# Side-chain replacements in a nanobody against a DHHA1 domain-containing protein

## The starting design

The starting design is a nanobody (VHH) modelled against a DHHA1 domain-containing protein from the human gut metagenome. Nothing here is measured experimentally: structures and binding effects alike are computational predictions.

Target sequence: MLRNAFEYEIDGHKCLCLNTPYGNSRVFNDKFDEYPMVCKFSYTGLHTWRYTFYSSEKHPDSVDVSVIAKKLGGGGHRSAAGVTLSYNLFEHNS

Starting nanobody: DVQLQESGGGLVQAGGSLRLSCAASGSTVSRFLVGWWRQAPGKEREFVARIDPSGDTLLADSVKGRFTISIDSAENTLALQMNRLKPEDTAVYYCFAFRRRFYWGQGTQVTVSS

The two are predicted to dock like this:
Amino acid sequence: MLRNAFEYEIDGHKCLCLNTPYGNSRVFNDKFDEYPMVCKFSYTGLHTWRYTFYSSEKHPDSVDVSVIAKKLGGGGHRSAAGVTLSYNLFEHNS
Amino acid sequence: DVQLQESGGGLVQAGGSLRLSCAASGSTVSRFLVGWWRQAPGKEREFVARIDPSGDTLLADSVKGRFTISIDSAENTLALQMNRLKPEDTAVYYCFAFRRRFYWGQGTQVTVSS
């Protein structure tokens, strides 16, 4: 499962990202505590993408993910927040 | 990187209209998720509206039906059309752009008199 995970940077924070519609922060296993934040994301149809951000209190630079999600029009709590967008954040368009 | 500069703020009577503009330089605005936040005196910043690179828009419930967000690709600008303004809309309005990082303008004051 985690062999398809990739690192990304969101608003200056290192983020481990995984494309899966299933699960919660547990999909990141031991890696969850190694990153200031993680992101589970998936395509939900009709050009729509769901992003769920998690952060572990065990990481010294743990991110308040609700701040990230709210800036994009979503919401949630310090350790778990989400947003729905109509594009894939992680694909680069030139 | 992108640099953002707001304009179009000012004083307006309740029920009136105002159009804010946000000029982008350094990159093409349509490649970013872009939008507006506002901050009233003594209050936390509040999401107002955004448009993503696909053209999909989202407006806060408090401004739906009164505000419209749009991009002018030829001028590389983001606009916020504000109609039927209320005193509660009084705030500093900030445009923002997001692609990996958030970029913010300096803000423009909007004051709605009763």

Numbering runs sequentially along each chain and follows no antibody scheme.

The nanobody's framework residues W37, F47 and W104 lie along the target's helical K70 and K71 and the adjoining G73. In CDR1, L33 meets target L72 and L85. CDR2 covers the target's S86–Y87 loop, with D52 and D56 hydrogen-bonding to S86, while L58 rests by target G73. From CDR3, F98 contacts target I10, L72 and L89, F102 contacts target D11, K71 and L72, and R99 and R100 hydrogen-bond to the backbone of target N93 and D11, respectively.

Each variant is built on the current lead, the best design so far, and compared with it.

## D52E

The predicted binding outcome for D52E, against the starting design, is a gain. In CDR2, aspartate contacts target S86 and Y87 and hydrogen-bonds to the S86 backbone. Glutamate keeps all this, and also reaches L85 and bonds to the S86 side chain, probably thanks to its extra methylene. Binder W37 gains a hydrogen bond to the target K71 backbone, and F47 now meets target L72. D52E is carried forward.

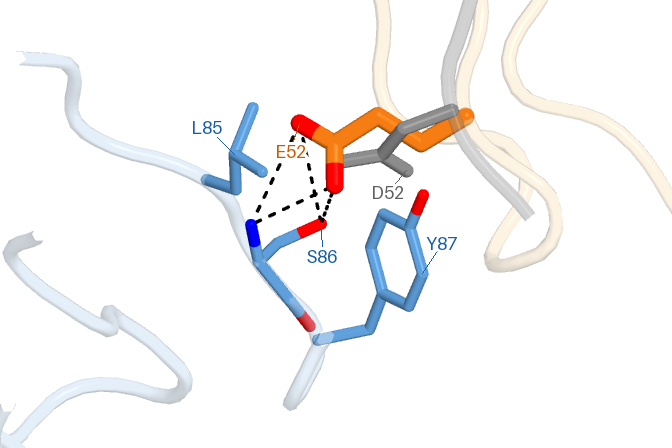
D52E beside target L85, S86 and Y87, with the old side chain gray, the new one orange and target residues blue. Here and below, any dashes link polar atoms that lie close in one sampled model; the text counts only contacts that most of the models share.

## L33F and F102Y

Together, L33F and F102Y render the binder far less potent in the prediction. In the current lead, L33 touches target L72, L85 and Y87, and F102 sits against target D11, K71 and L72. The variant has no reliable placement on the target. Both replacements add bulk near L72 and may crowd it, but their effects cannot be separated.

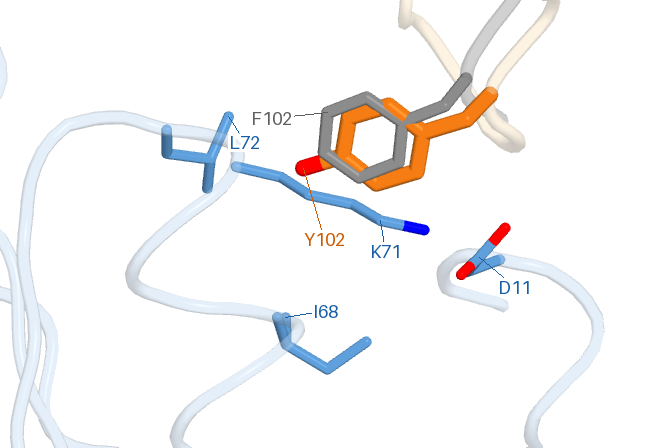
F102Y with target D11, I68, K71 and L72.

## R100I and F102Y

The R100I and F102Y variant is expected to be much less able to bind. In CDR3, R100 lies against target Y8 and pairs backbone to backbone with D11, and the variant yields no trustworthy complex. F102Y is common to this setback and the previous one, making its added hydroxyl a suspect, but it is not tested alone.

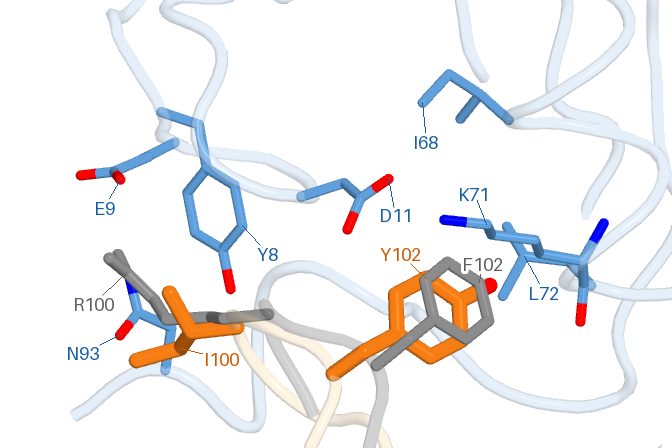
R100I and F102Y with target Y8, E9, D11, K71 and L72.

## F102R

Computed against the current lead, F102R is strongly negative for binding. The model no longer settles on a binding arrangement. Phenylalanine likely suits this spot because its nonpolar ring can cover target L72 and the aliphatic stem of K71. Arginine brings a positive charge next to that lysine, and the nearby target D11 apparently does not compensate.

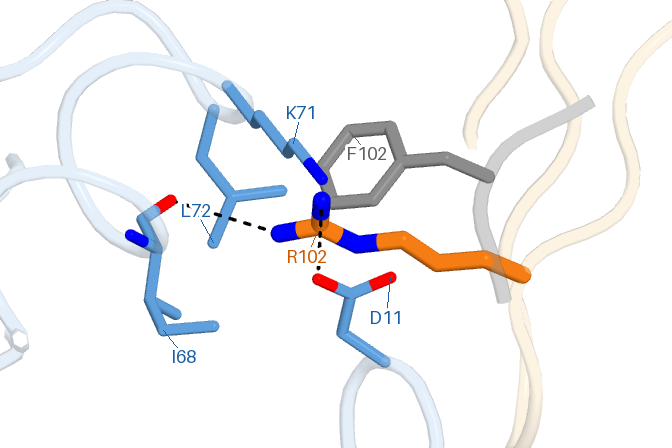
F102R with target D11, I68, K71 and L72.

## E52V

What E52V does, in the model, is sharply reduce binding. Valine keeps only the contact with target Y87, giving up L85 and the hydrogen bonds to S86. The framework contacts gained with D52E also disappear. Binder S54 picks up a bond to the S86 backbone, but this seems a poor substitute for glutamate's reach and carboxylate.

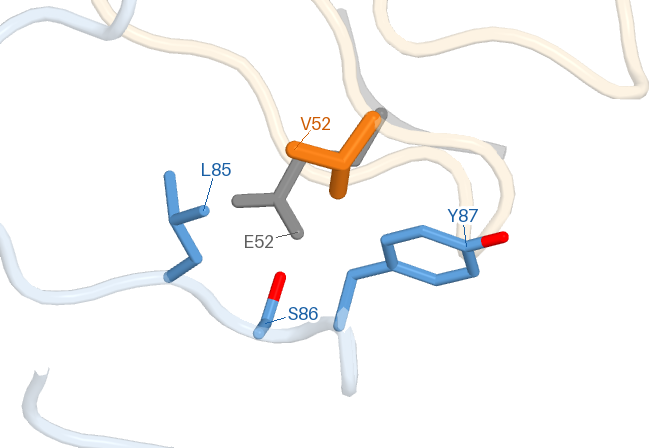
E52V with target L85, S86 and Y87.

## R50S

The predicted outcome for R50S is a large loss. In the current lead, this CDR2 arginine hydrogen-bonds to the backbone of target L72 and T84, linking a helix and a strand. With serine, the binder's position becomes uncertain, plausibly because so short a side chain cannot span the gap.

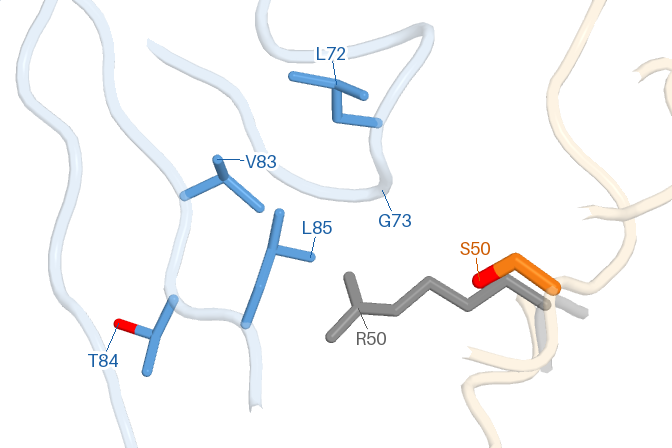
R50S with target L72, G73, V83, T84 and L85.

## R99Q

R99Q renders the binder neither more nor less potent, as modelled. In the current lead, this CDR3 arginine only grazes target N93 and S94, and glutamine makes no lasting contact. There seems to be little to lose here, and the current lead stays.

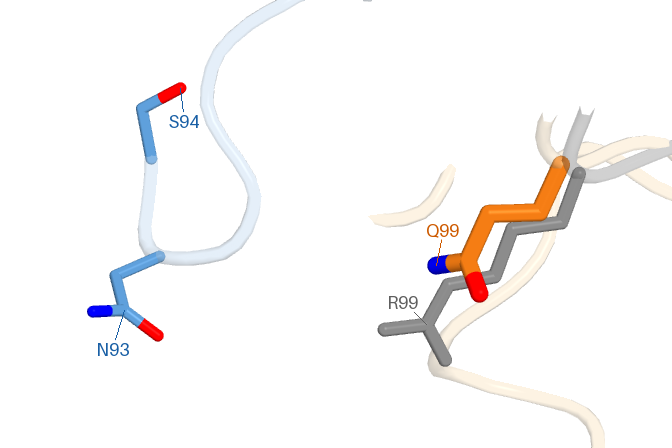
R99Q with target N93 and S94.

## S54T

The S54T variant is predicted to be better able to bind. In CDR2, serine hydrogen-bonds to target S86. Threonine preserves that bond and adds contact with target Y87, while binder L33 loses its own contact with that ring. A methyl group added without sacrificing the hydroxyl may explain the benefit. S54T joins D52E in the current lead.

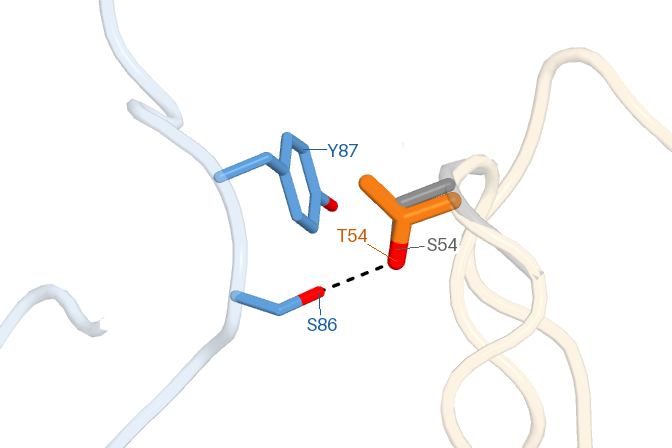
S54T with target S86 and Y87.

## R50F and T54N

Computed against the current lead, R50F with T54N is strongly negative for binding. No dependable complex emerges. Phenylalanine cannot make arginine's hydrogen bonds to the target L72 and T84 backbone, and asparagine changes the group facing target S86 and Y87. The result for R50S suggests that losing arginine could be enough, though the share due to T54N is unknown.

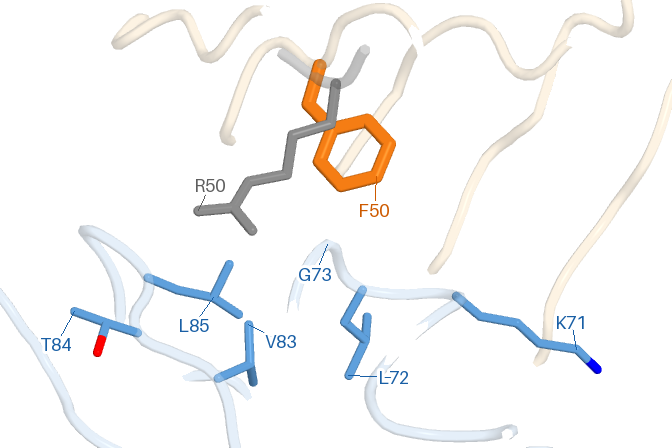
R50F with target K71, L72, G73, T84 and L85.

## R31Y

What R31Y is predicted to do is reduce binding. The backbone of this CDR1 arginine hydrogen-bonds to target H92, whereas tyrosine has no consistent contact. Tyrosine has the same backbone groups, so any effect on that bond is presumably indirect, perhaps through the loop's shape.

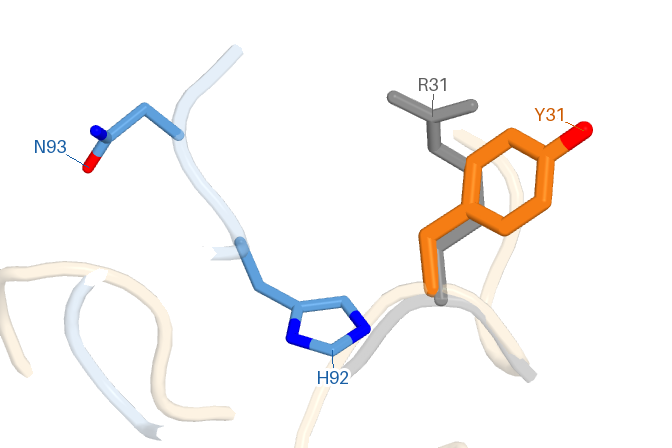
R31Y with target H92 and N93.

## E52D

The computed outcome for the reversion E52D is a large loss. Aspartate retains target Y87 and the bond to the S86 backbone, but loses L85 and the bond to the S86 side chain. Binder R31, F47 and T54 also lose their links to target H92, L72 and S86, respectively. The charge is unchanged, which points to the importance of length.

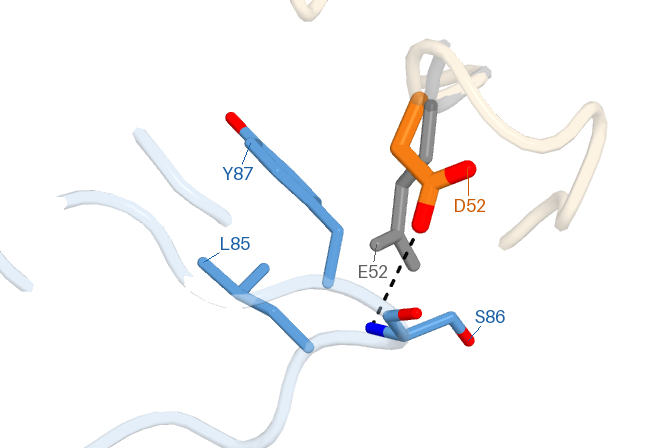
E52D with target L85, S86 and Y87.

## D56E

D56E leaves the binder's predicted potency about the same. Either acid rests against target S86 from this CDR2 position. Unlike at position 52, the added length finds no new partner, and the replacement is not kept.

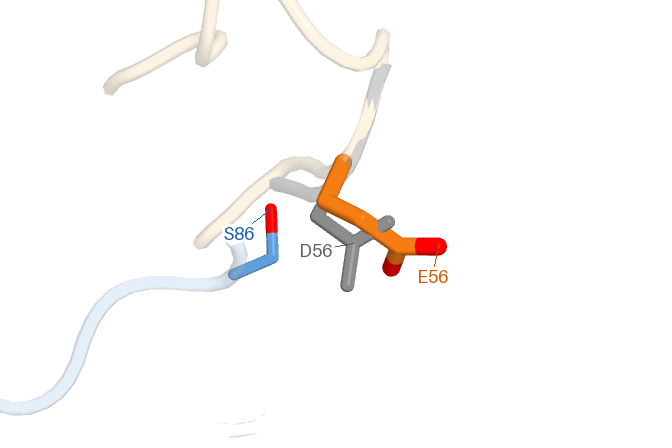
D56E with target S86.

## L33G

The L33G variant is expected to be far less able to bind. Leucine contacts the target's nonpolar L72 and L85, and without it the model cannot place the binder with any certainty. Glycine probably leaves a gap over these leucines and may also loosen CDR1.

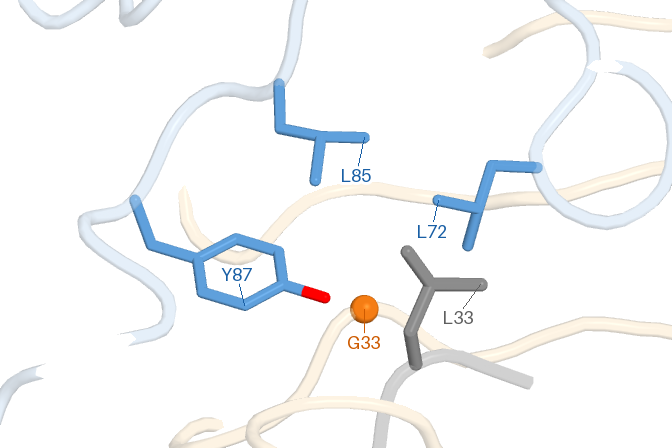
L33G with target L72, L85 and Y87.

## F32Y and E52D

Computed against the current lead, F32Y with E52D is strongly negative for binding. Neither aromatic residue at CDR1 position 32 holds a contact with the target. Aspartate again gives up target L85 and the S86 side-chain bond, with the same losses at binder R31, F47 and T54. E52D alone has a similar effect, so there is no sign that F32Y rescues it.

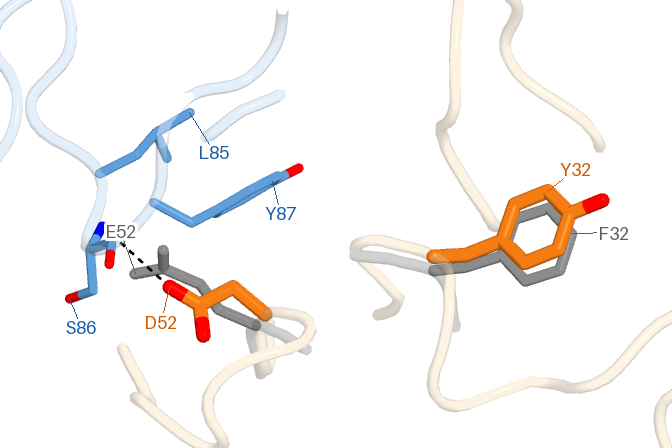
F32Y and E52D, with target L85, S86 and Y87.

## L58I

What L58I does, according to the prediction, is greatly reduce binding. This CDR2 leucine rests on target G73, a contact that isoleucine does not maintain. Binder L33 regains target Y87, but R31, F47 and T54 lose their links to target H92, L72 and S86. Branching closer to the backbone may shift how the binder sits.

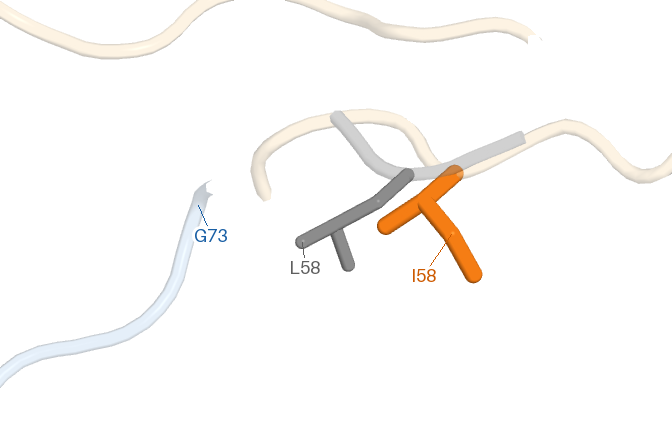
L58I with target G73.

## E52F and F102K

The predicted outcome for E52F with F102K is a large loss. The variant has no well-defined binding position. Phenylalanine cannot reproduce glutamate's hydrogen bonds to target S86, and lysine puts a charge where a ring covered target K71 and L72. Both positions are sensitive to single replacements, so either could be responsible.

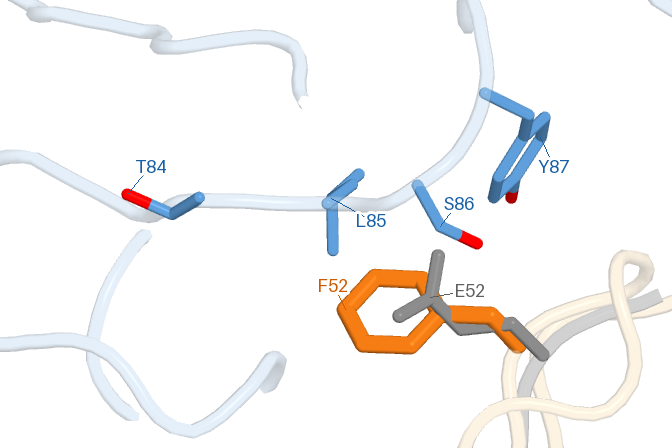
E52F with target T84, L85, S86 and Y87, the variant laid onto the earlier design's pose.

## P53I and R99T

Together, P53I and R99T render the binder more potent in the prediction. In CDR2, proline contacts target Y87 and H92, while isoleucine keeps only Y87. R99, which in the current lead bonds to the target N93 backbone, gives way to a threonine that just brushes target Y8, L89 and S94. Binder R31, L33 and W104 lose contact with target H92, L85 and K71, respectively. These contacts do not explain the gain, and neither replacement can be credited alone. Both are carried forward.

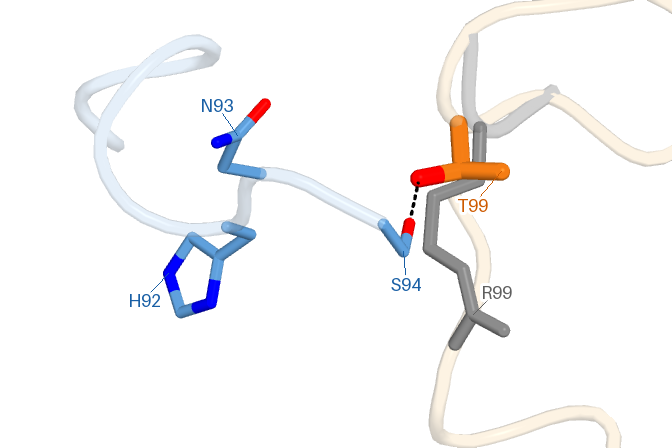
R99T with target H92, N93 and S94.

## R31Y alongside I53 and T99

On this background, the R31Y variant is predicted to be much less able to bind. Arginine now has no persistent target contact, tyrosine skims target H92, and binder W37 gains contact with target K70. The contacts leave the drop unexplained, and suggest that the H92 backbone bond is not the whole reason for the earlier R31Y result.

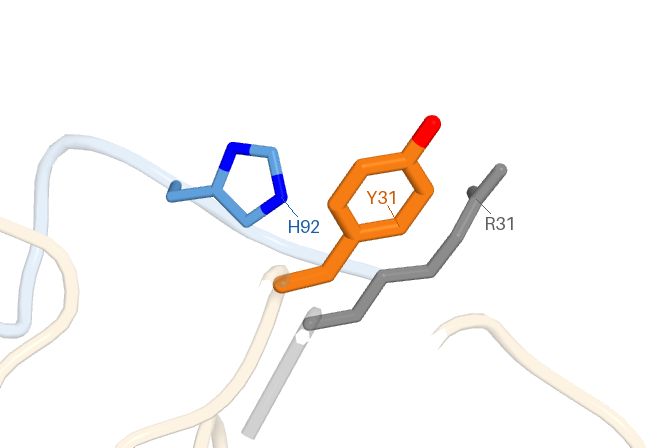
R31Y with target H92.

## T54Q

Computed against the current lead, T54Q is strongly negative for binding. Threonine hydrogen-bonds to target S86, whereas glutamine makes only glancing contact with S86 and Y87. Its polar group likely sits too far out to replace a hydroxyl held close to the backbone.

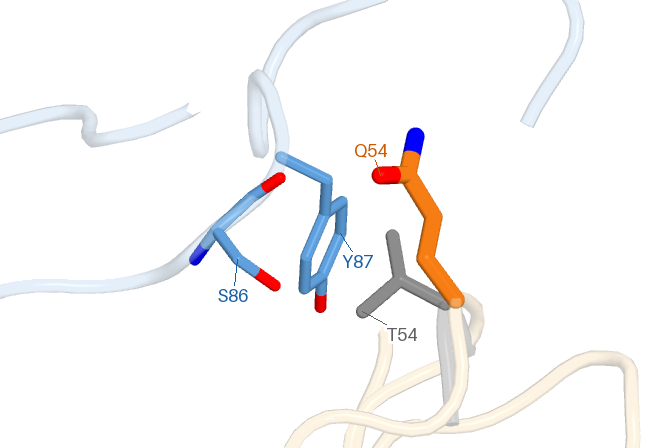
T54Q with target S86 and Y87.

## The final design

The best design overall carries D52E, P53I, S54T and R99T. It is predicted to bind far better than the starting design, and its interface is modelled with confidence.

Final nanobody: DVQLQESGGGLVQAGGSLRLSCAASGSTVSRFLVGWWRQAPGKEREFVARIEITGDTLLADSVKGRFTISIDSAENTLALQMNRLKPEDTAVYYCFAFTRRFYWGQGTQVTVSS

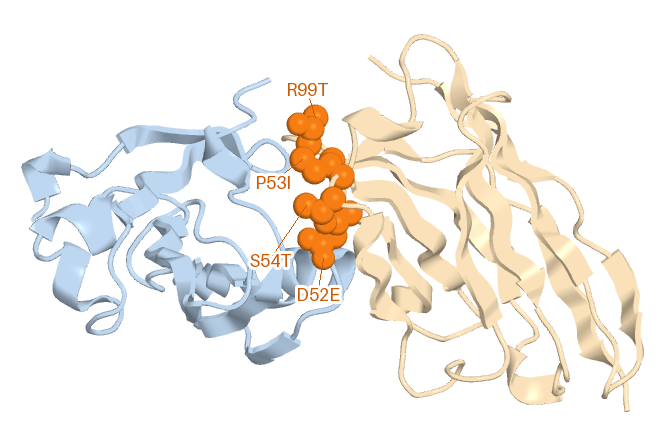
The whole final complex, with the target pale blue, the binder pale orange and side chains that differ from the start as orange spheres.

## What this target wants from a binder

The predictions favor nonpolar cover around target L72, supplied by binder L33, F47, F98 and F102, with W37 against the neighboring K71. Single replacements support leucine at 33 and phenylalanine at 102. Beside this patch, they favor a long hydrogen-bond donor, R50, reaching the backbone of target L72 and T84.

At target L85–Y87, the preference is for glutamate's length and carboxylate at binder position 52 and a compact hydroxyl at 54, with threonine ahead of serine. I53, against target Y87, is supported only in combination with T99. On the target's Y8–D11 stretch, binder R100 pairs with the D11 backbone and R101 forms a salt bridge with E9, though neither is tested alone.

Position 56 accepts either acid, and position 99 appears tolerant. The predictions argue against shortening residue 50 or 52, glycine at 33, positive charge at 102, glutamine at 54, isoleucine at 58 and tyrosine at 31. Tyrosine at 102 is also suspect, although it appears only in paired replacements.